Biochemist: The target is a DUF2116 family Zn-ribbon domain-containing protein: MSTEERTCLECDTPLRGRMDQKFCSDQCRNSYHNRMNSDANKLMRNINNALRKNRRILAELNPDGKARVRRDVLARKGFNFNYYTNIYQTKSGTTYYFCYDQGYIISDEKYFTLVKKEEYID

The starting antibody Fv, with its heavy chain (HC) and light chain (LC) each numbered sequentially, is: VH: EVKLVESGGDLVKPGGSLKLSCAASGFTFSDYPMSWVRQTPDKRLEWVATIDYDGDSTYYPDSVKGRFTISRDNAKNTLYLQIDSLKSEDTAIYFCARLYSMTYFDYWGQGTSVTVSS VL: DIVMTQSPATLSVTPGDRVSLSCRASQTVEDWLHWYQQKSHESPRLLIKFASTLQSGIPSRFSGSGSGSDFTLSINSVEPEDVGVYYCQNSKSLLQTFGGGTKLEIK

A model of the two together, with the target as the first chain:
């Protein structure tokens, strides 16, 4: 940024004053930070909602603690394959994906094996 | 209450063909994989076909592969088994069974009898 | 194919006896092993799923144990209504196989 183009981060009004000044007023500073905090909280809530939904789907399909289900069944129920809380890799190279206490292994192109955390953590 | 009712069993000659049906009620048929399991006269149980919920994936043991065709009509809540090139060893009671998550058979019909005799 | 072998072929017992029925797999099936009961003139009924989990509605005198390739179905106090044939079934893969069955009789 050239020094002649410095503007307020919230309202884009030209700034005069210190070179480290970011806002033209306290009102703009407060509005900017309130908006940014709201966006971050919404993002975190959306991710948490997806993770909770994922857990509910896995639990519904796996009442016995072990099941074999199609990938497209998970997809039709709204499972989001981008979100899990953690993974665990065994010595043999098997990767478990967990949404909290409900997990899965990708068994092949069509099927996932569903598990509960206690059965596969040594 | 889950109910499975088989029909279409008959006396047939070797080399013939037969189509079995299974009417399902008491559950959402299109949510479940379905299977046929037969019981031979010596009381042995043999799984002979599985079809996934959508009808696109089918599985058979080698003993019947190429001769047996499982199908389903989810709009009619009906499972089918087409049996071609019938052999004497196909003589059995054929059960329709609901499969839980491609693992165990949690509900069974009463069976339909197929006899292959000259 | 995984071969399931059940023994004994027939077991004759007195009501109240504790009995054990064996099922052996030709290769490991881990705990993908299920047990069924078939009474005379009836269809099979699921008793035990995943080696040891009792199906809803099955009496608590039935239990299952084992993993890998050796499995046991136990009845801790046999009742006359338990007469029938008992089958094990593996679901380790999508290709299902049953054992030959054990016939339970009451003297």
């Amino acid at each position: 940024m050239s020094t002649e183009e410095r503007t307020c981060l919230e309202c884009d009004t030209p700034l005069r004053g210190r070179m480290d000044q970011k806002f033209c007023s306290d009102q703009c500073r407060n509005s900017y930070h309130n908006r940014m905090n709201s966006d971050a909280n919404k993002l975190m809530r959306n991710i948490n909602n997806a993770l909770r939904k994922n857990r509910r789907i896995l639990a519904e399909l796996n009442p016995d603690g072990k099941a074999r289900v199609r990938r497209d069944v998970l997809a039709r129920k709204g499972f989001n394959f981008n979100y899990y809380t953690n993974i665990y890799q065994t010595k043999s190279g098997t990767t478990y994906y967990f949404c909290y206490d409900q997990g899965y292994i990708i068994s092949d192109e069509k099927y996932f094996t569903l598990v509960k955390k206690e059965e596969y953590i040594d | 209450e889950v109910k499975l009712v088989e029909s279409g069993g008959d006396l047939v000659k070797p080399g013939g063909s037969l189509k079995l049906s299974c009417a399902a009620s008491g559950f959402t048929f299109s949510d479940y994989p379905m299977s046929w399991v037969r019981q031979t006269p010596d009381k042995r149980l043999e799984w002979v076909a599985t079809i996934d919920y959508d009808g696109d994936s089918t599985y058979y043991p080698d003993s019947v592969k190429g001769r047996f065709t499982i199908s389903r009509d989810n709009a009619k809540n009906t499972l089918y088994l087409q049996i071609d090139s019938l052999k004497s060893e196909d003589t059995a009671i054929y059960f329709c069974a609901r499969l839980y998550s491609m693992t165990y058979f949690d509900y069974w019909g009463q069976g339909t009898s197929v006899t292959v005799s000259s | 194919d995984i071969v399931m072998t059940q023994s004994p072929a027939t077991l004759s017992v007195t009501p109240g006896d504790r009995v054990s029925l064996s099922c052996r797999a030709s290769q490991t099936v881990e705990d993908w092993l299920h047990w069924y009961q078939q009474k005379s003139h009836e269809s099979p009924r699921l008793l035990i799923k995943f080696a040891s989990t009792l199906q809803s509605g099955i009496p608590s005198r039935f239990s299952g144990s084992g993993s890998g390739s050796d499995f046991t179905l136990s009845i801790n106090s046999v009742e006359p209504e338990d007469v029938g044939v008992y089958y094990c079934q593996n679901s380790k893969s999508l290709l299902q196989t049953f054992g030959g069955g054990t016939k339970l009789e009451i003297k």

Structural biologist: All the structures and binding changes here are computed by a model, and none is measured.

Biochemist: What happens with HC Y104->H and LC D31->W together?

Structural biologist: HC Y104, in CDR-H3, hydrogen-bonds to target D64, and LC D31, in CDR-L1, forms a salt bridge with target K66. Predicted binding is essentially unchanged, so the starting design remains the reference. The histidine has no lasting contact, while the tryptophan lies against K66. That packing may offset the lost polar interactions.

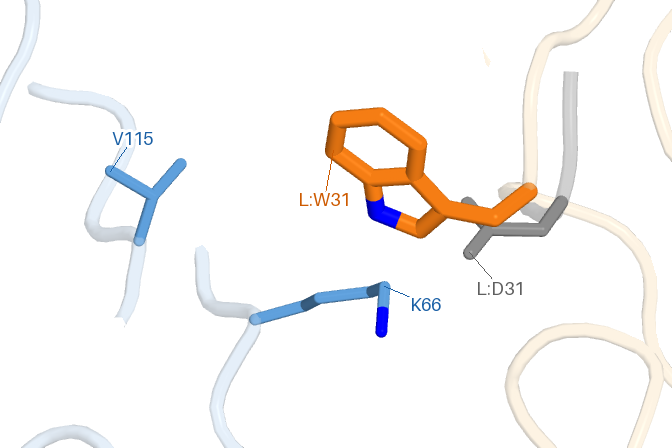
LC D31->W beside target K66 and V115, with the old side chain gray, the new one orange and target residues blue. Each close-up shows one of several predicted models, with close polar atoms joined by dashes; the discussion ignores those that don't recur across predictions.

Biochemist: LC W32, in CDR-L1, rests against target K66, R68 and T113. How does LC W32->Y fare?

Structural biologist: Computed binding goes down, and we keep tryptophan. The model cannot place this mutant reliably, so its contacts are unknown. The broad indole probably covers the long lysine and arginine side chains better than a single ring can.

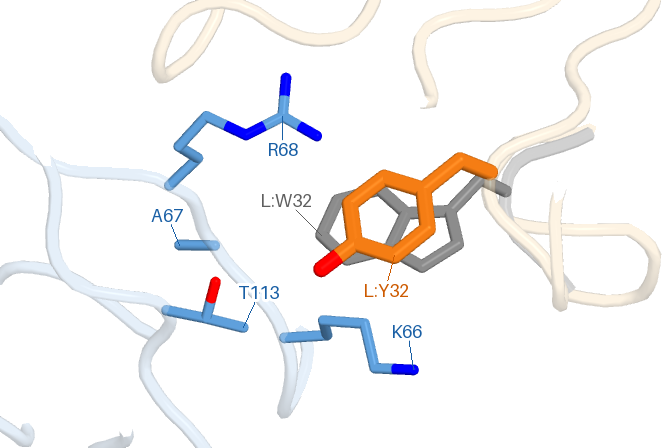
LC W32->Y with target K66, A67, R68 and T113.

Biochemist: And LC K49->H with LC S93->Q?

Structural biologist: Framework residue LC K49 lies against target D64 and pairs with its charge, while LC S93, in CDR-L3, only grazes target R68. The mutant is predicted to bind more weakly and is dropped. Glutamine stays peripheral. Histidine still touches D64, but being mostly uncharged it loses the salt bridge, the likeliest cost.

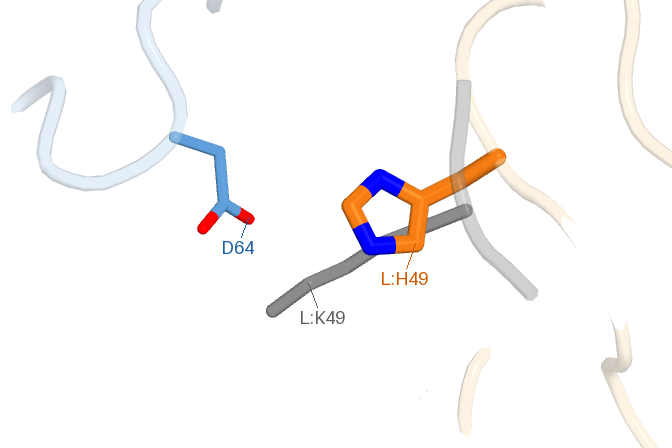
LC K49->H next to target D64.

Biochemist: HC Y100, in CDR-H3, leans on target P63. What does HC Y100->V do?

Structural biologist: Predicted binding is improved, and this becomes the reference. Valine makes no persistent target contact, but HC Y104 now nestles against target D64, and LC D31 against target K66. Removing the bulky ring may let those neighbours settle closer.

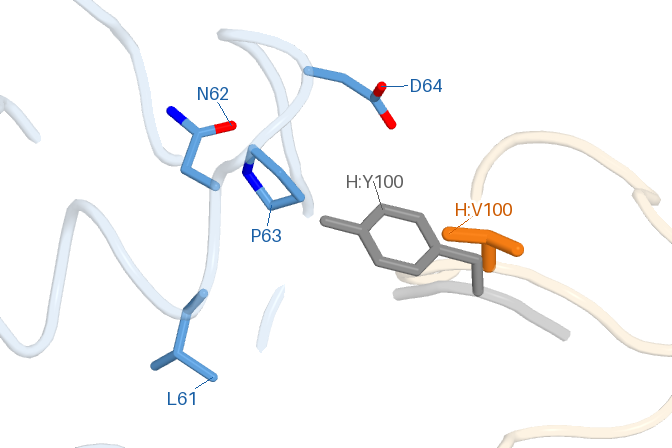
HC Y100->V near target L61, N62, P63 and D64.

Biochemist: What about HC Y104->I with LC L94->F?

Structural biologist: HC Y104 has its hydrogen bond and packing with target D64, and LC L94, in CDR-L3, touches target Y111. Computed binding hardly moves, so the reference stands. Isoleucine loses D64, whereas phenylalanine reaches target R68 as well as Y111, and the CDR-H3 hydrogen bonds to R68 rearrange. Gains and losses may cancel.

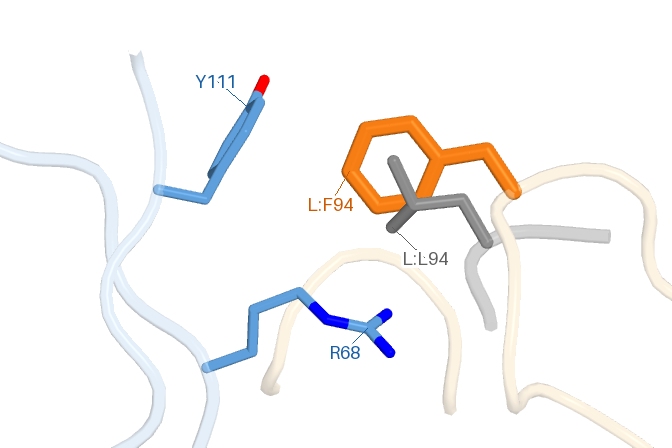
LC L94->F with target R68 and Y111.

Biochemist: Next comes HC D52->G with HC T103->Y. What do the old residues do?

Structural biologist: HC D52, in CDR-H2, lies against target R70, forms a salt bridge with it and hydrogen-bonds to target Y111. HC T103, in CDR-H3, just brushes target R68. By the model, this mutant is far less likely to bind, and it is discarded. No trustworthy pose emerges. Losing the carboxylate is a plausible cause, though the large tyrosine could also crowd the interface.

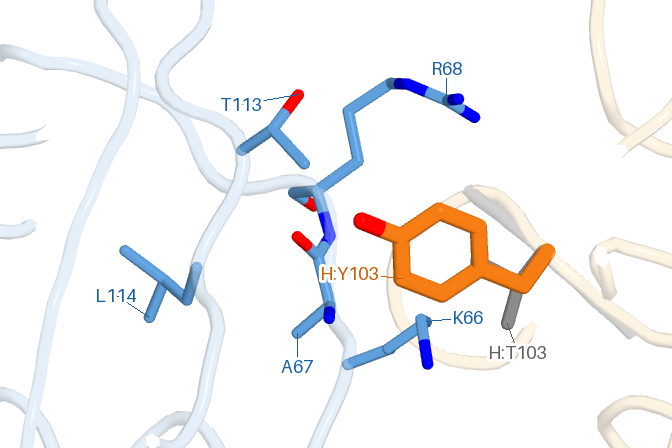
HC T103->Y, laid onto the reference pose, with target K66, A67, R68, T113 and L114.

Biochemist: HC D54, in CDR-H2, also pairs with target R70, and the backbone of LC S91, in CDR-L3, hydrogen-bonds to target R68. What comes of HC D54->P with LC S91->R?

Structural biologist: Predicted binding is reduced, so neither is kept. Proline touches R70 without balancing its charge, although HC D56 picks up a salt bridge there. The new arginine keeps the backbone bond but adds positive charge near R68. Either replacement could be responsible.

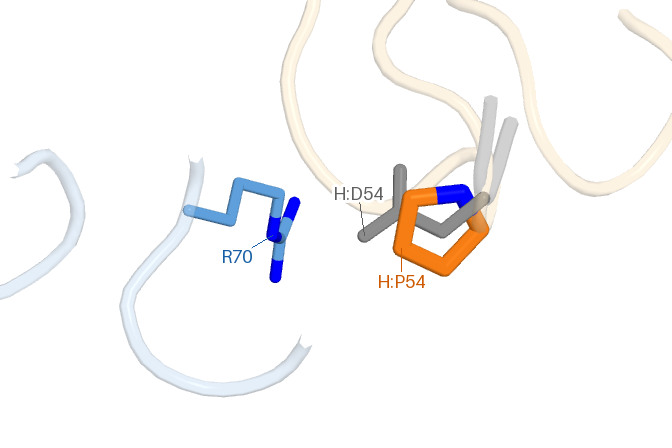
HC D54->P beside target R70.

Biochemist: Then take HC D54->S with HC Y104->L, at the contacts with target R70 and D64 respectively.

Structural biologist: This one is predicted to bind more weakly, leaving the reference in place. Serine scarcely reaches R70, leucine loses D64, and LC W32 slips off target R68, although HC Y53 gains contact with target R76. The earlier mutants lacking HC Y104 hold level, so I suspect the missing salt bridge.

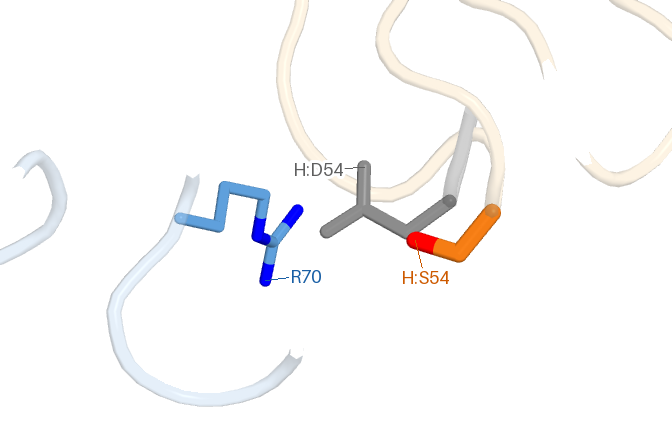
HC D54->S beside target R70.

Biochemist: How about HC S101->D with LC K92->F?

Structural biologist: HC S101, in CDR-H3, sits against target A67 and shares a backbone-to-backbone hydrogen bond with target R68. The backbone of LC K92, in CDR-L3, also bonds to R68. Computed binding goes down, and we keep neither replacement. The pose shifts: phenylalanine retains the backbone bond and reaches target I105, but aspartate hardly meets R68, and HC Y53 loses target R70 and D72. Contacts gained elsewhere apparently do not compensate.

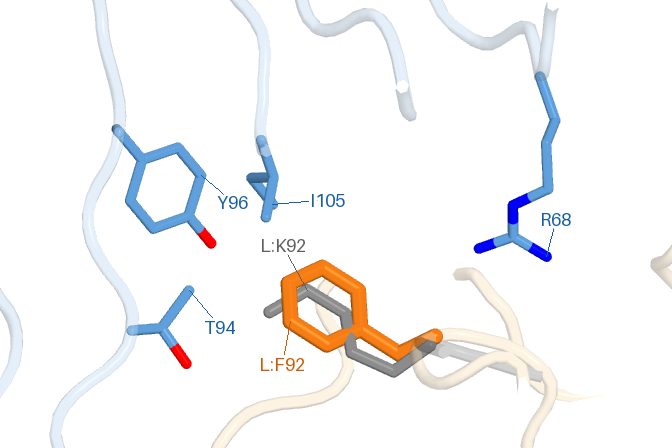
LC K92->F with target R68, T94, Y96 and I105, the old binder laid onto the new pose.

Biochemist: Suppose HC S101->N is paired with LC W32->L, so both residues alongside the target's K66 to R68 strand change.

Structural biologist: Predicted binding is greatly reduced, and the reference stays. There is no dependable pose to inspect. Leucine offers much less flat surface than tryptophan, and asparagine may fit poorly in the serine's place, but their effects cannot be separated.

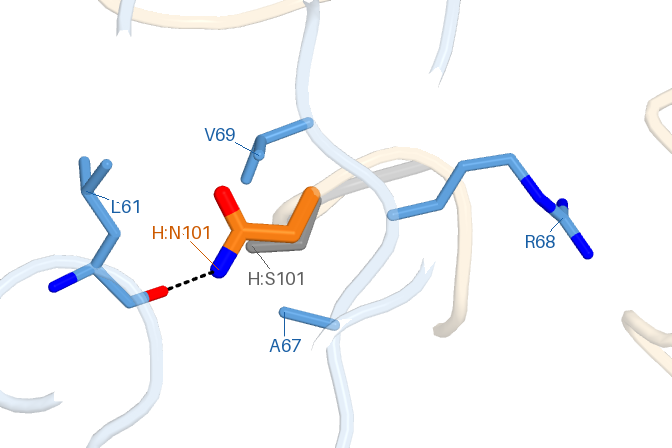
HC S101->N with target L61, A67, R68 and V69.

Biochemist: What do you see for HC P33->G with HC Y53->F?

Structural biologist: HC P33, in CDR-H1, has no regular target contact. HC Y53, in CDR-H2, lies across target R70 and V73 and hydrogen-bonds to target D72. The mutant is predicted to bind more tightly and takes over as the reference. Phenylalanine keeps the packing without the hydrogen bond, and glycine stays clear of the target. The contacts do not explain the gain, which could come from either replacement.

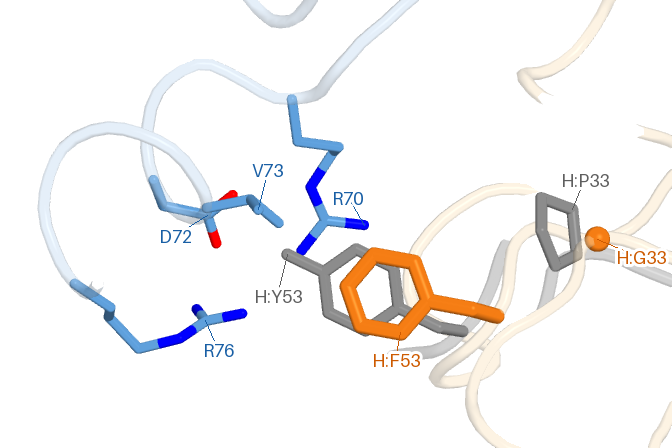
HC Y53->F and HC P33->G with target R70, D72, V73 and R76.

Biochemist: HC D52 still bonds to target R70 and Y111, and LC S93 skims target R68. What follows from HC D52->S with LC S93->N?

Structural biologist: Computed binding falls sharply, so both are set aside. Serine makes only glancing contact with R70 and Y111, and asparagine remains marginal. HC D56 gains a salt bridge to R70 without rescuing the mutant. Alongside the glycine result, this suggests that the carboxylate's exact placement matters.

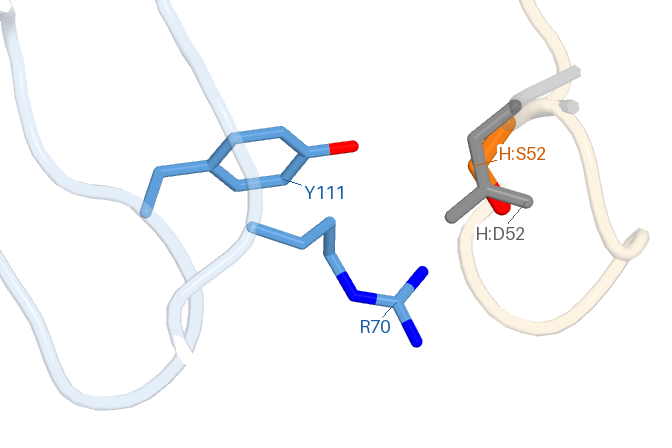
HC D52->S with target R70 and Y111.

Biochemist: And HC S101->G with LC S91->G? Both serines bond to target R68 through their backbones, and the HC one touches target A67.

Structural biologist: The model makes this mutant much less likely to bind, and the serines stay. HC G101 keeps its backbone bond but loses A67, while LC G91 nearly loses touch with R68. Glycine's flexibility may loosen the loops that hold those backbone groups in position.

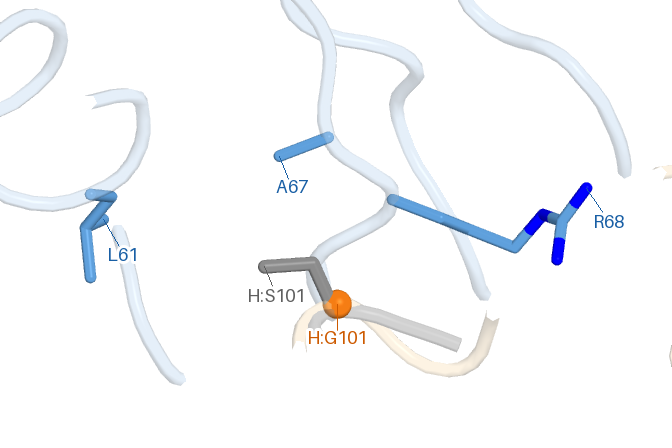
HC S101->G with target L61, A67 and R68.

Biochemist: LC D31 and LC K49 form salt bridges with target K66 and D64, respectively. What happens with LC D31->K and LC K49->L?

Structural biologist: Predicted binding is reduced, so the reference is retained. Both salt bridges vanish, and the new side chains make little contact. Lysine facing K66 may be repelled, unlike the earlier neutral tryptophan, and leucine cannot answer the charge of D64.

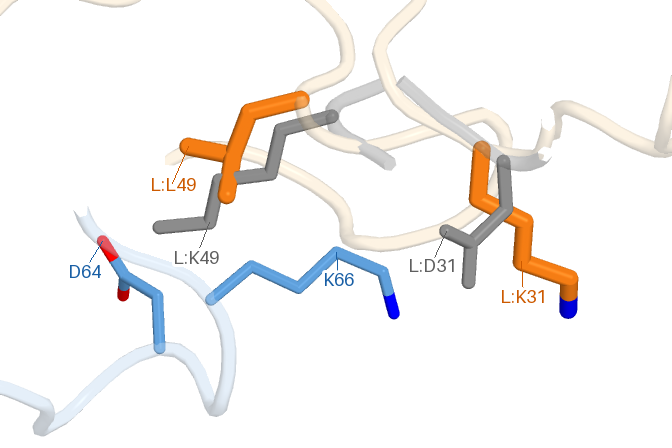
LC K49->L and LC D31->K with target D64 and K66.

Biochemist: Now consider HC F53->Y with LC W32->Y. The phenylalanine covers target R70 and V73, and the tryptophan spans target K66, R68 and T113.

Structural biologist: Computed binding goes down, and neither is carried forward. HC Y53 keeps the packing and adds hydrogen bonds to target D72 and R76, but LC Y32 holds only K66. Since LC W32->Y also lowers predicted binding alone, its smaller footprint is the likelier cause.

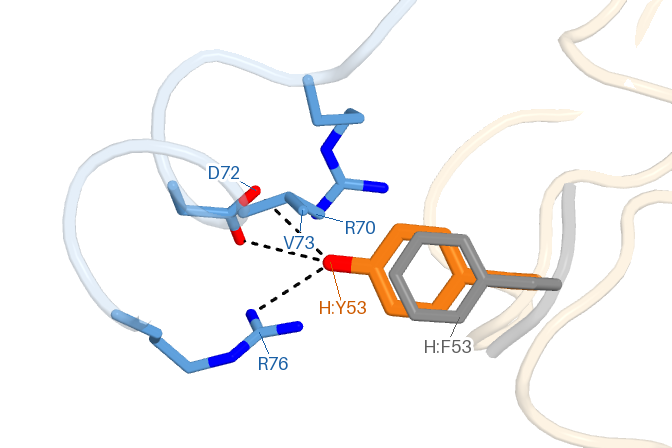
HC F53->Y with target R70, D72, V73 and R76.

Biochemist: What about LC S91->Y with LC L94->W, where the serine's backbone bonds to target R68 and the leucine meets target Y111?

Structural biologist: Predicted binding is improved, making this the reference. Tyrosine preserves the backbone bond, and tryptophan lies against both R68 and Y111. HC D56 also settles against target R70, and HC T103 against target A67. A broad ring plausibly suits the flat arginine and tyrosine groups, but phenylalanine reaches both without a net gain in its own mutant, so tryptophan cannot take sole credit.

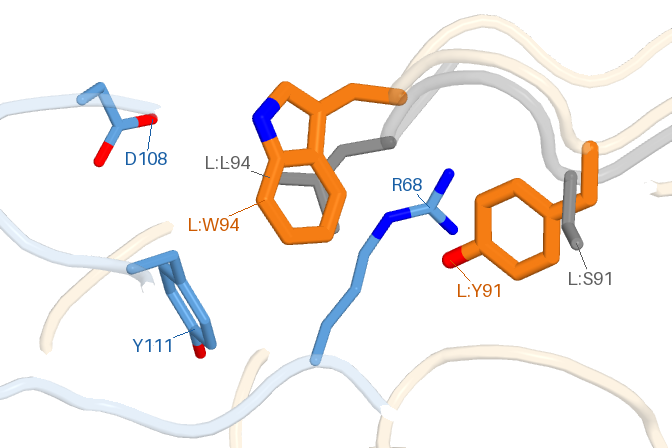
LC L94->W and LC S91->Y with target R68, D108 and Y111.

Biochemist: Which design comes out best overall?

Structural biologist: That last one, carrying HC P33->G, Y53->F and Y100->V with LC S91->Y and L94->W. It is predicted to bind much more tightly than the start, with a confidently modelled interface. Its sequence is: VH: EVKLVESGGDLVKPGGSLKLSCAASGFTFSDYGMSWVRQTPDKRLEWVATIDFDGDSTYYPDSVKGRFTISRDNAKNTLYLQIDSLKSEDTAIYFCARLVSMTYFDYWGQGTSVTVSS VL: DIVMTQSPATLSVTPGDRVSLSCRASQTVEDWLHWYQQKSHESPRLLIKFASTLQSGIPSRFSGSGSGSDFTLSINSVEPEDVGVYYCQNYKSWLQTFGGGTKLEIK

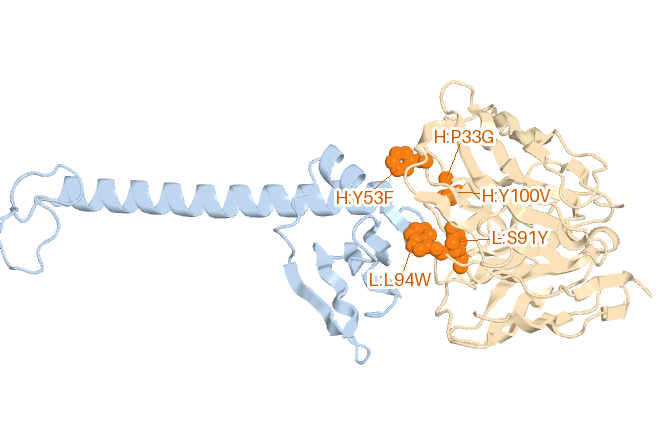
The whole final complex, with the target pale blue, the binder pale orange and side chains differing from the start as orange spheres.

Biochemist: So what does this target want from a binder?

Structural biologist: The predictions favor complementary charges and broad aromatic surfaces. Target R70 is best met by aspartates at HC 52 and probably HC 54, with a ring at HC 53 covering R70 and target V73. Target D64 suits a lysine at LC 49, while HC Y104 seems more replaceable. Target K66 accepts an acid, or perhaps an aromatic, at LC 31.

Around target R68, they favor tryptophan at LC 32, the pairing of LC Y91 and W94, and backbone hydrogen bonds from HC S101, HC M102, LC Y91 and LC K92. HC 100 does better with valine than tyrosine.

They argue against removing the acid at HC 52, shrinking LC W32 or replacing HC S101. Glycine at LC 91 and added positive charge facing target K66 or R68 also look unfavorable, though most of these warnings rest on paired replacements.